The target is Spore-associated protein A, from Actinomycetes.

Target sequence: MALTKGTVYLTYNSATGKNCVVTVRNSSGAALYMTAEVAVADTYPNSNVQDVGFYTSYAGPVYVNAAGKCVAWGGNIDYSGRWNGRSNCG

Starting nanobody, numbered sequentially: QVQLQESGGGLVQAGGSLRLSCAASAADLRYYNVGWYRQAPGKERAAAAAADPLGGTVAADSVKGRFTISRDNAKNTVYLQMNSLKPEDTAVYYCAAGYLNSDGNVYWGQGTQVTVSS

Folding the sequences together gives this model.
């Protein structure tokens, strides 16, 4: 997912069955509030794994095992973010 | 349309405490990333503390253990509890809010002055 200040990536490793989220800034700089989050959609928020901090370049990686299930995921940079509550349902 | 109003600033002696408030109108902060940053005269803005909608919190290393962010969703208000204040904490404190799924729509308050005397 594209953000004004960067990109939230969702990747899947078929060997491990894990989904991975990283939020990456377009350019490094002074530390900003950033998040990277991933969950099994049906058990959100209980399954949510998050990295929340003041970062110069990226937040994450964070992982969840959601093989065969839908994923909820998202991230933000400097309070500007995106969220997808149900994707990759396979 | 979202408006943020800070309050609770003032003059305090070193070692003292203050609690800043940030009340929101025209939005339900339950679904917002919220936070505080501060700006001292002649310096760039620096992050102080932030919270996600699920209650995950973070504080900058310079204030970790002294400042605590919290929110009261019933009052639609974000707080910054500042303990063990130091003269270097003197700054204008701004609250910020951004909807979890609205890239580019970030709201800022007008700021409240905190002055810590030695």
């Amino acid at each position: 997912m594209a953000l004004t200040k960067g990109t939230v990536y969702l990747t899947y490793n078929s060997a491990t069955g894990k989904n991975c989220v990283v939020t990456v800034r377009n350019s490094s700089g002074a530390a900003l509030y950033m998040t990277a989050e991933v969950a099994v959609a049906d058990t959100y928020p209980n399954s949510n794994v998050q990295d929340v901090g003041f970062y110069t370049s990226y937040a994450g990686p964070v992982y969840v095992n959601a093989a065969g299930k839908c994923v909820a995921w998202g991230g933000n940079i400097d309070y500007s973010g995106r969220w997808n509550g149900r994707s990759n349902c396979g | 349309q979202v408006q943020l109003q800070e309050s609770g600033g003032g003059l305090v002696q070193a070692g003292g405490s203050l609690r800043l408030s940030c009340a929101a109108s025209a939005a339900d902060l339950r679904y917002y990333n919220v936070g505080w940053y501060r700006q001292a005269p002649g310096k760039e803005r620096a992050a102080a503390a932030a919270a996600d909608p699920l209650g995950g919190t973070v504080a900058a290393d310079s204030v970790k253990g002294r400042f605590t962010i919290s929110r009261d969703n019933a009052k639609n208000t974000v707080y910054l509890q500042m303990n063990s204040l130091k003269p270097e904490d003197t700054a204008v404190y701004y609250c910020a809010a951004g909807y979890l799924n609205s890239d580019g729509n970030v709201y800022w308050g007008q700021g409240t002055q905190v002055t810590v005397s030695s």

Every structure and binding outcome here comes from computation rather than experiment.

The first trial made G98R/N101P in the binder's CDR3. G98 had grazed target Y79, while N101 had packed against target R82 and W83 and hydrogen-bonded to the W83 backbone. Under these mutations, predicted affinity moved sharply downward. No reliable complex emerged. Arginine's bulk or proline's backbone constraint could have been responsible.

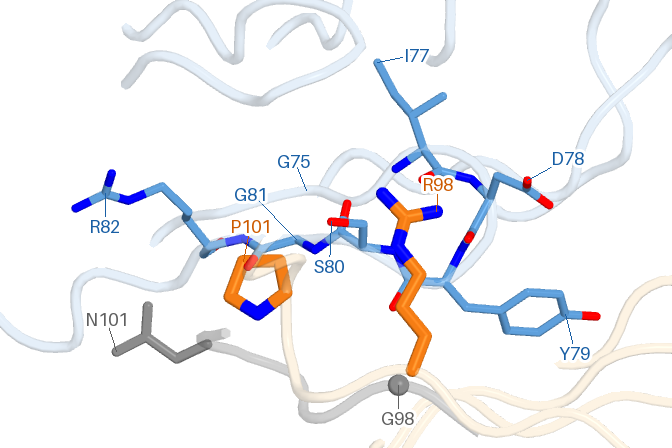
G98R/N101P overlaid on the earlier pose near target Y79 and R82, with old side chains gray, new ones orange and target residues blue. Each close-up shows one of several predicted models, with close polar atoms joined by dashes; some don't hold up in repeat predictions, and the text doesn't count them.

Next, D103G removed a CDR3 side chain that had packed against target L3, T4 and R82 and hydrogen-bonded to T4 and S80. Predicted binding was worse than that of the current lead. Glycine kept only the backbone bond to target G81, suggesting that the aspartate had helped anchor the loop.

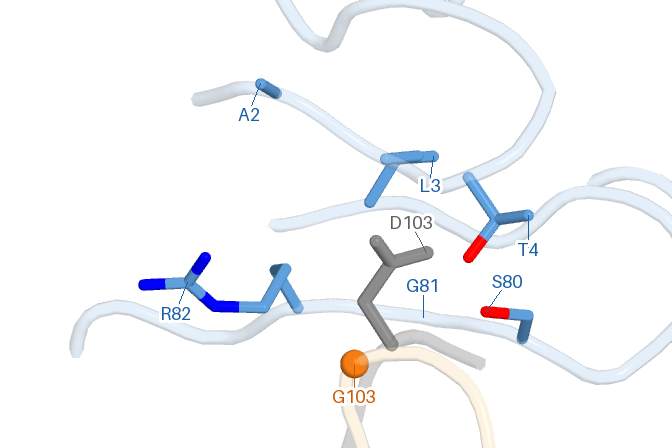
D103G beside target L3, T4, S80 and R82.

V34I/G98F enlarged binder residues in CDR1 and CDR3 that had only brushed target Y79. For this variant, predicted affinity fell steeply. The binder found no convincing placement. Position 98 may have lacked room, although neither of its substitutions was tested alone.

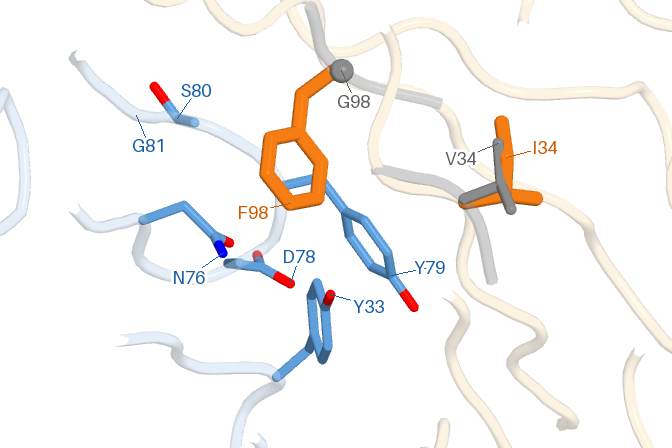
V34I/G98F overlaid on the earlier pose near target Y79.

N33F replaced a CDR1 asparagine that had hydrogen-bonded to target Y33 and packed against Y33 and Y79. Taken on its own, it appeared binding-neutral in the prediction. The ring lost the hydrogen bond but also reached target T35 and N76, so broader packing may have offset the loss.

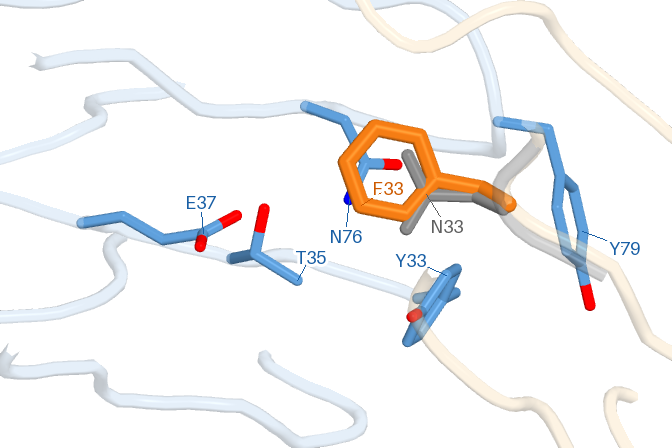
N33F among target Y33, T35, N76 and Y79.

S102G trimmed a CDR3 residue that had met target G81 through a backbone hydrogen bond. With it, the binder was predicted to grip the target better, and the variant became the current lead. The contact was unchanged and did not explain the gain, though glycine's flexibility may have eased the loop's conformation.

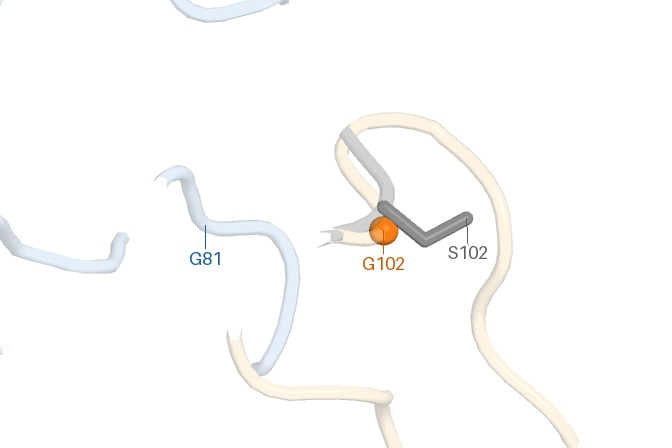
S102G beside target G81.

The following trial examined A96F, where a CDR3 alanine had rested against target Y79. The prediction was greatly reduced binding. No dependable pose was found, perhaps because the ring was hard to accommodate in alanine's place.

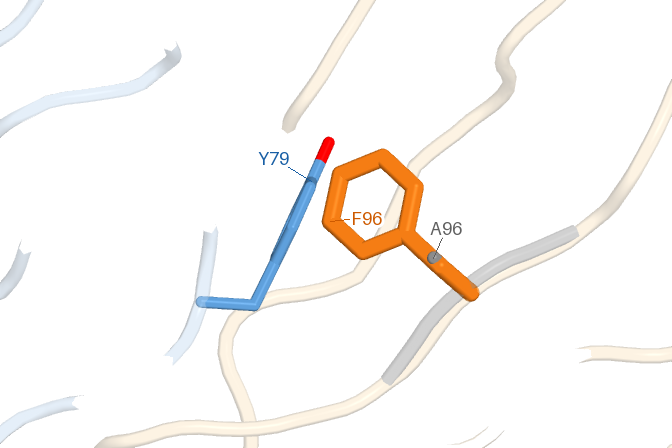
A96F overlaid on the earlier pose beside target Y79.

V58D altered a CDR2 valine that had lain against target Y33, V52, G53 and F54. Under this mutation, computed affinity dropped far below the current lead's. The model could not settle on a complex. Burying a charge on this largely nonpolar patch would probably have cost hydration without repaying it.

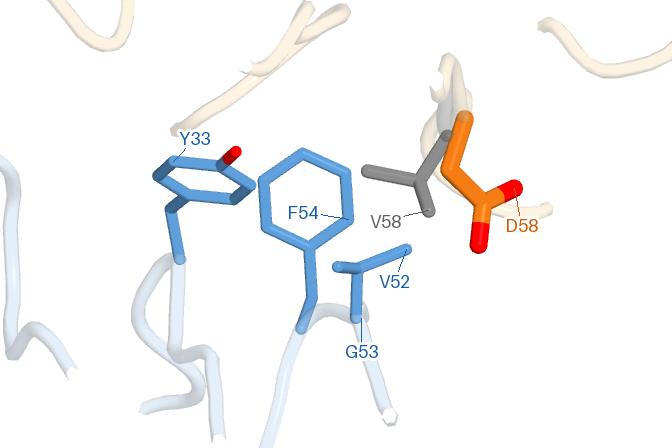
V58D overlaid on the earlier pose near target Y33, V52, G53 and F54.

N33T revisited the CDR1 asparagine that had contacted target Y33 and Y79. Predicted binding was much worse than the current lead's, and no credible pose remained. Short, branched threonine may have offered neither asparagine's hydrogen bond nor phenylalanine's broad packing.

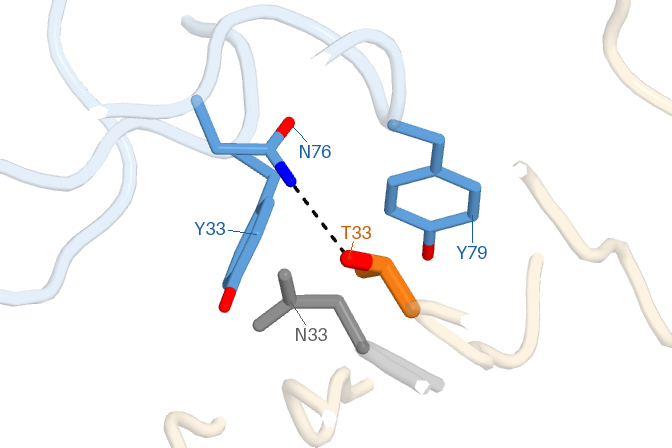
N33T near target Y33, N76 and Y79.

D103S shortened the binder's aspartate, which had engaged target L3, T4, S80, G81 and R82. For this variant, expected affinity fell heavily. Serine only grazed target G81, other contacts loosened, and binder R45 approached the like-charged target K5. A hydroxyl apparently could not replace the carboxylate, though why it fared worse than glycine was unclear.

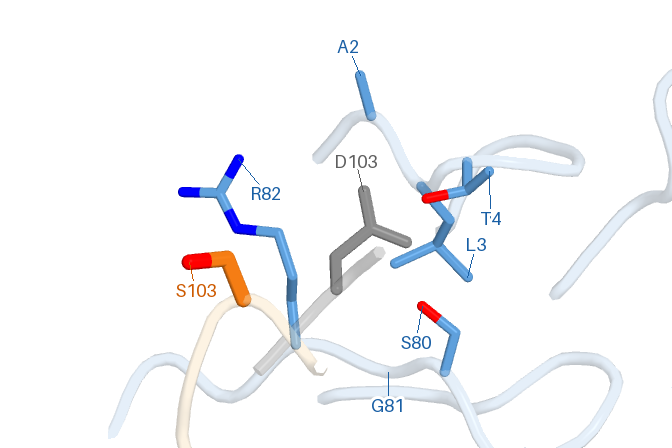
D103S beside target T4, S80, G81 and R82.

D52N neutralized a CDR2 aspartate that had hydrogen-bonded to target Q50 and, through its backbone, to target Y33. On its own, the mutation appeared to favor predicted binding, and it joined S102G in the current lead. Asparagine kept those bonds and added another to target E37, while binder Y37 switched its hydrogen bond from target D78 to Y79. Removing a negative charge near the glutamate probably helped.

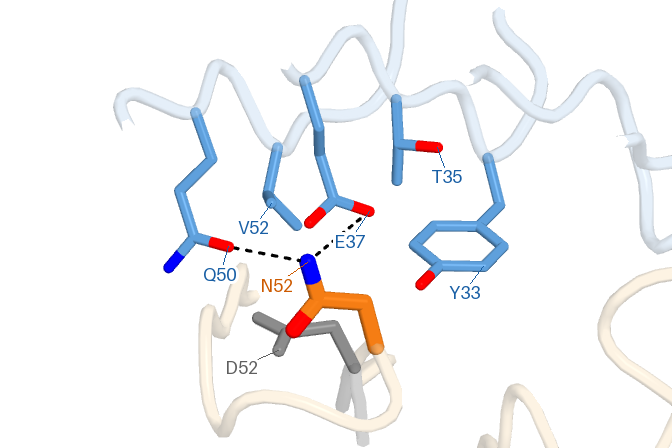
D52N among target Y33, E37 and Q50.

A50P changed a CDR2 alanine that had packed against target Y33 and F54. With it, the modelled grip was far weaker, and the binder had no trustworthy placement. Proline, which lacks a backbone NH, may have distorted the strand facing these rings.

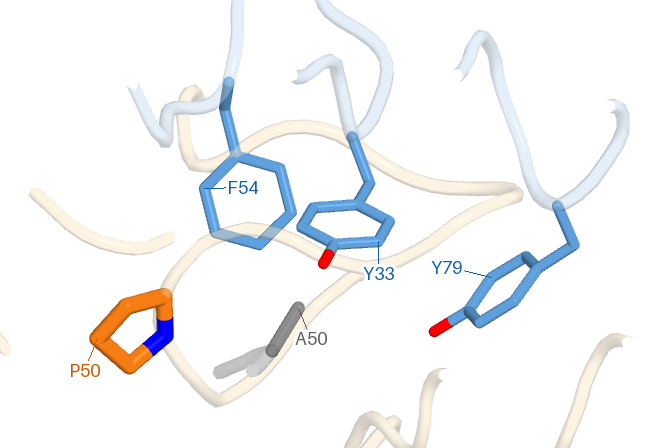
A50P overlaid on the earlier pose near target Y33, F54 and Y79.

Then came N101I, at the CDR3 asparagine that had hydrogen-bonded to the backbone of target W83. The computed verdict was a large loss of binding. Isoleucine scarcely reached W83, and contacts shifted elsewhere. The position seemed to need a polar group, which might also explain part of the G98R/N101P result.

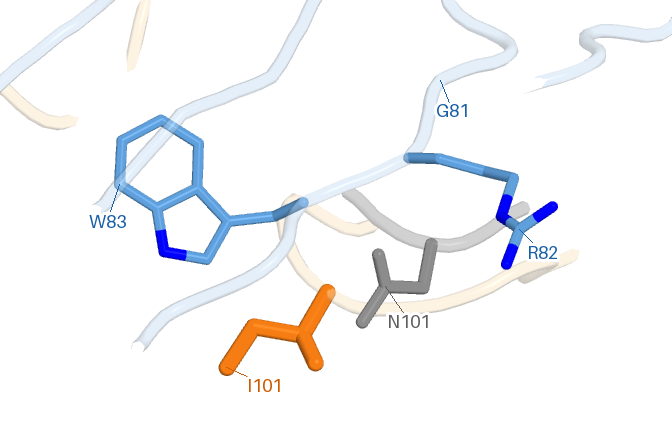
N101I beside target R82 and W83.

N33H/A59Y combined mutations in CDR1 and CDR2. Binder N33 had hydrogen-bonded to target Y33 and packed against Y33 and Y79, whereas A59 had skimmed target F54. Under the pair, predicted affinity moved upward, and both entered the current lead. Histidine kept the hydrogen bond and packed against target Y33, T35 and N76, while the new tyrosine still only skimmed F54. Binder N52 lost its bond to target E37 but gained packing on target V52. A ring able to hydrogen-bond plausibly suited position 33, although neither mutation was tested alone.

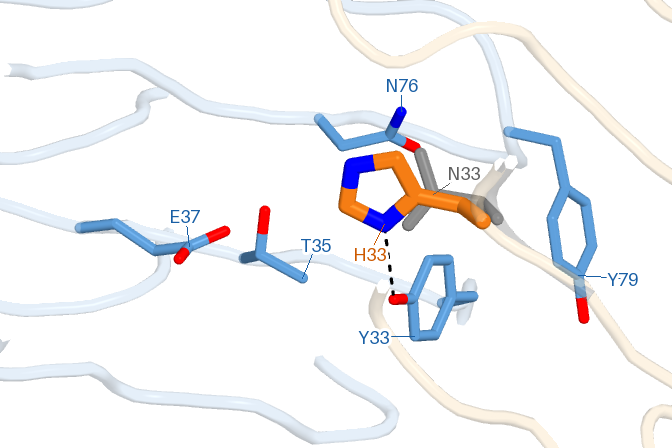
N33H among target Y33, T35, N76 and Y79.

Y59I replaced that CDR2 tyrosine at the edge of target F54. Predicted binding was on par with the current lead, which was kept. Isoleucine made equally little contact, though binder A60 now packed against F54. Position 59 therefore did not seem to need an aromatic ring.

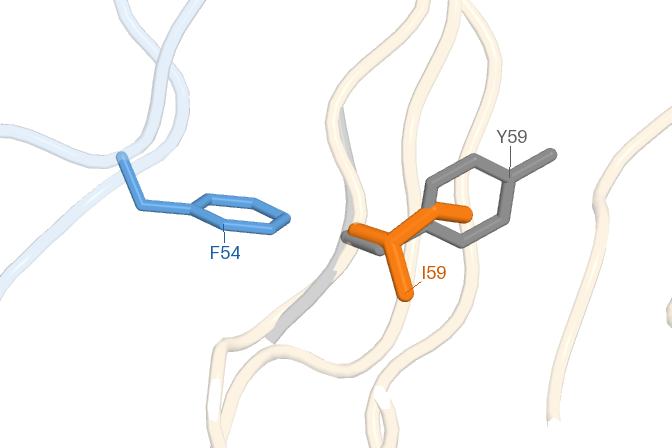
Y59I beside target F54.

L100R/G102D placed charges in CDR3, where L100 had packed against target W83 and G102 had bonded to the backbone of target G81. For this variant, predicted affinity stayed level, and neither mutation was retained. Arginine still packed on W83 and added hydrogen bonds to target Y44 and the R82 and W83 backbones, while aspartate kept the G81 bond. The extra bonds brought no net gain, possibly because desolvation or the loss of glycine offset them.

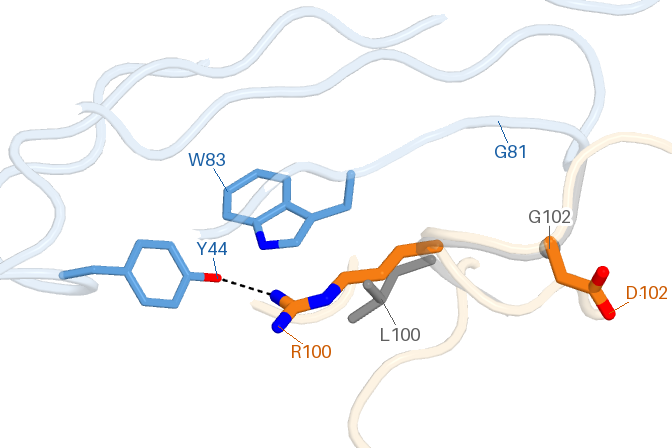
L100R/G102D near target Y44, G81 and W83.

A96F/G102D changed the binder's alanine against target Y79 and its glycine bonded to target G81. Taken together, the mutations appeared to disfavor predicted binding. This time F96 did pack against Y79, and D102 kept the backbone bond. The ring could thus fit, but both variants carrying it lost ground, suggesting an awkward fit that the contacts did not reveal.

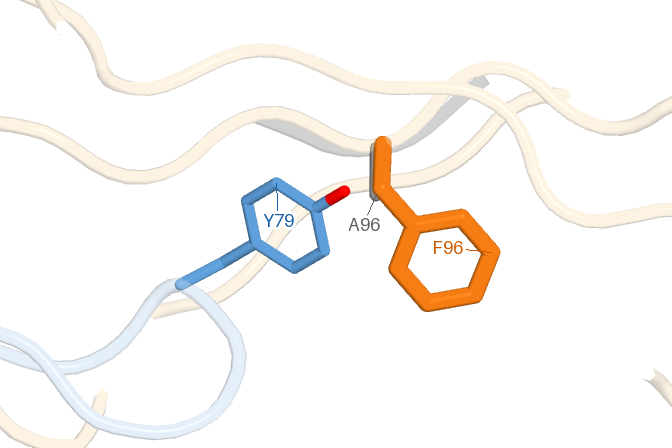
A96F beside target Y79.

L100F/D103A altered the CDR3 leucine on target W83 and the aspartate hydrogen-bonded to target T4 and S80. With these mutations, the binder was predicted to hold the target less well. Phenylalanine still packed on W83. Alanine kept backbone bonds and contact with target R82, but lost the side-chain bonds and packing on L3 and T4. Given the glycine and serine results, losing aspartate was the likelier cause.

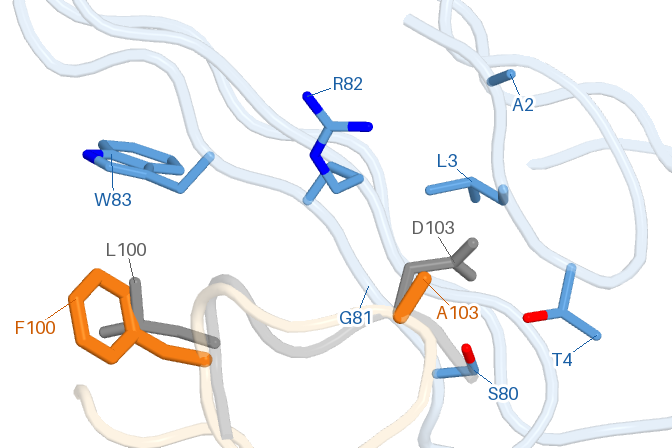
L100F/D103A near target T4, S80, R82 and W83.

The best design overall carried N33H/D52N/A59Y/S102G. Its interface was modelled with confidence, and it was predicted to bind far better than the starting nanobody.

Final sequence: QVQLQESGGGLVQAGGSLRLSCAASAADLRYYHVGWYRQAPGKERAAAAAANPLGGTVYADSVKGRFTISRDNAKNTVYLQMNSLKPEDTAVYYCAAGYLNGDGNVYWGQGTQVTVSS

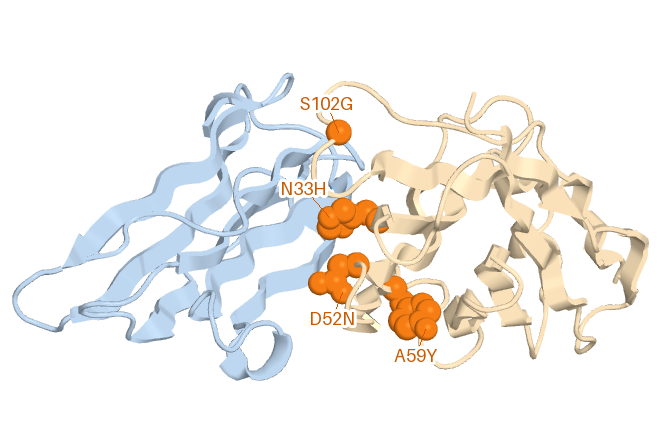
The final complex, with the target pale blue, the binder pale orange and side chains that differ from the start as orange spheres.

Against this target, the predictions favored a CDR3 that hydrogen-bonded along target S80 to W83 and reached T4. It did best with aspartate at binder position 103 and asparagine at 101, and glycine was preferred to serine at 102. Around target Y33, V52 and F54, the favored binder residues were nonpolar V58, small A50 and a histidine at 33, where phenylalanine merely matched asparagine. Near target E37 and Q50, neutral asparagine outperformed aspartate at binder position 52. Position 59 tolerated isoleucine, and 100 tolerated arginine alongside G102D.

The predictions argued against shortening binder D103, a charge at 58, proline at 50, threonine at 33 and isoleucine at 101. They also discouraged bulk facing target Y79 at 96 and, less certainly, at 98.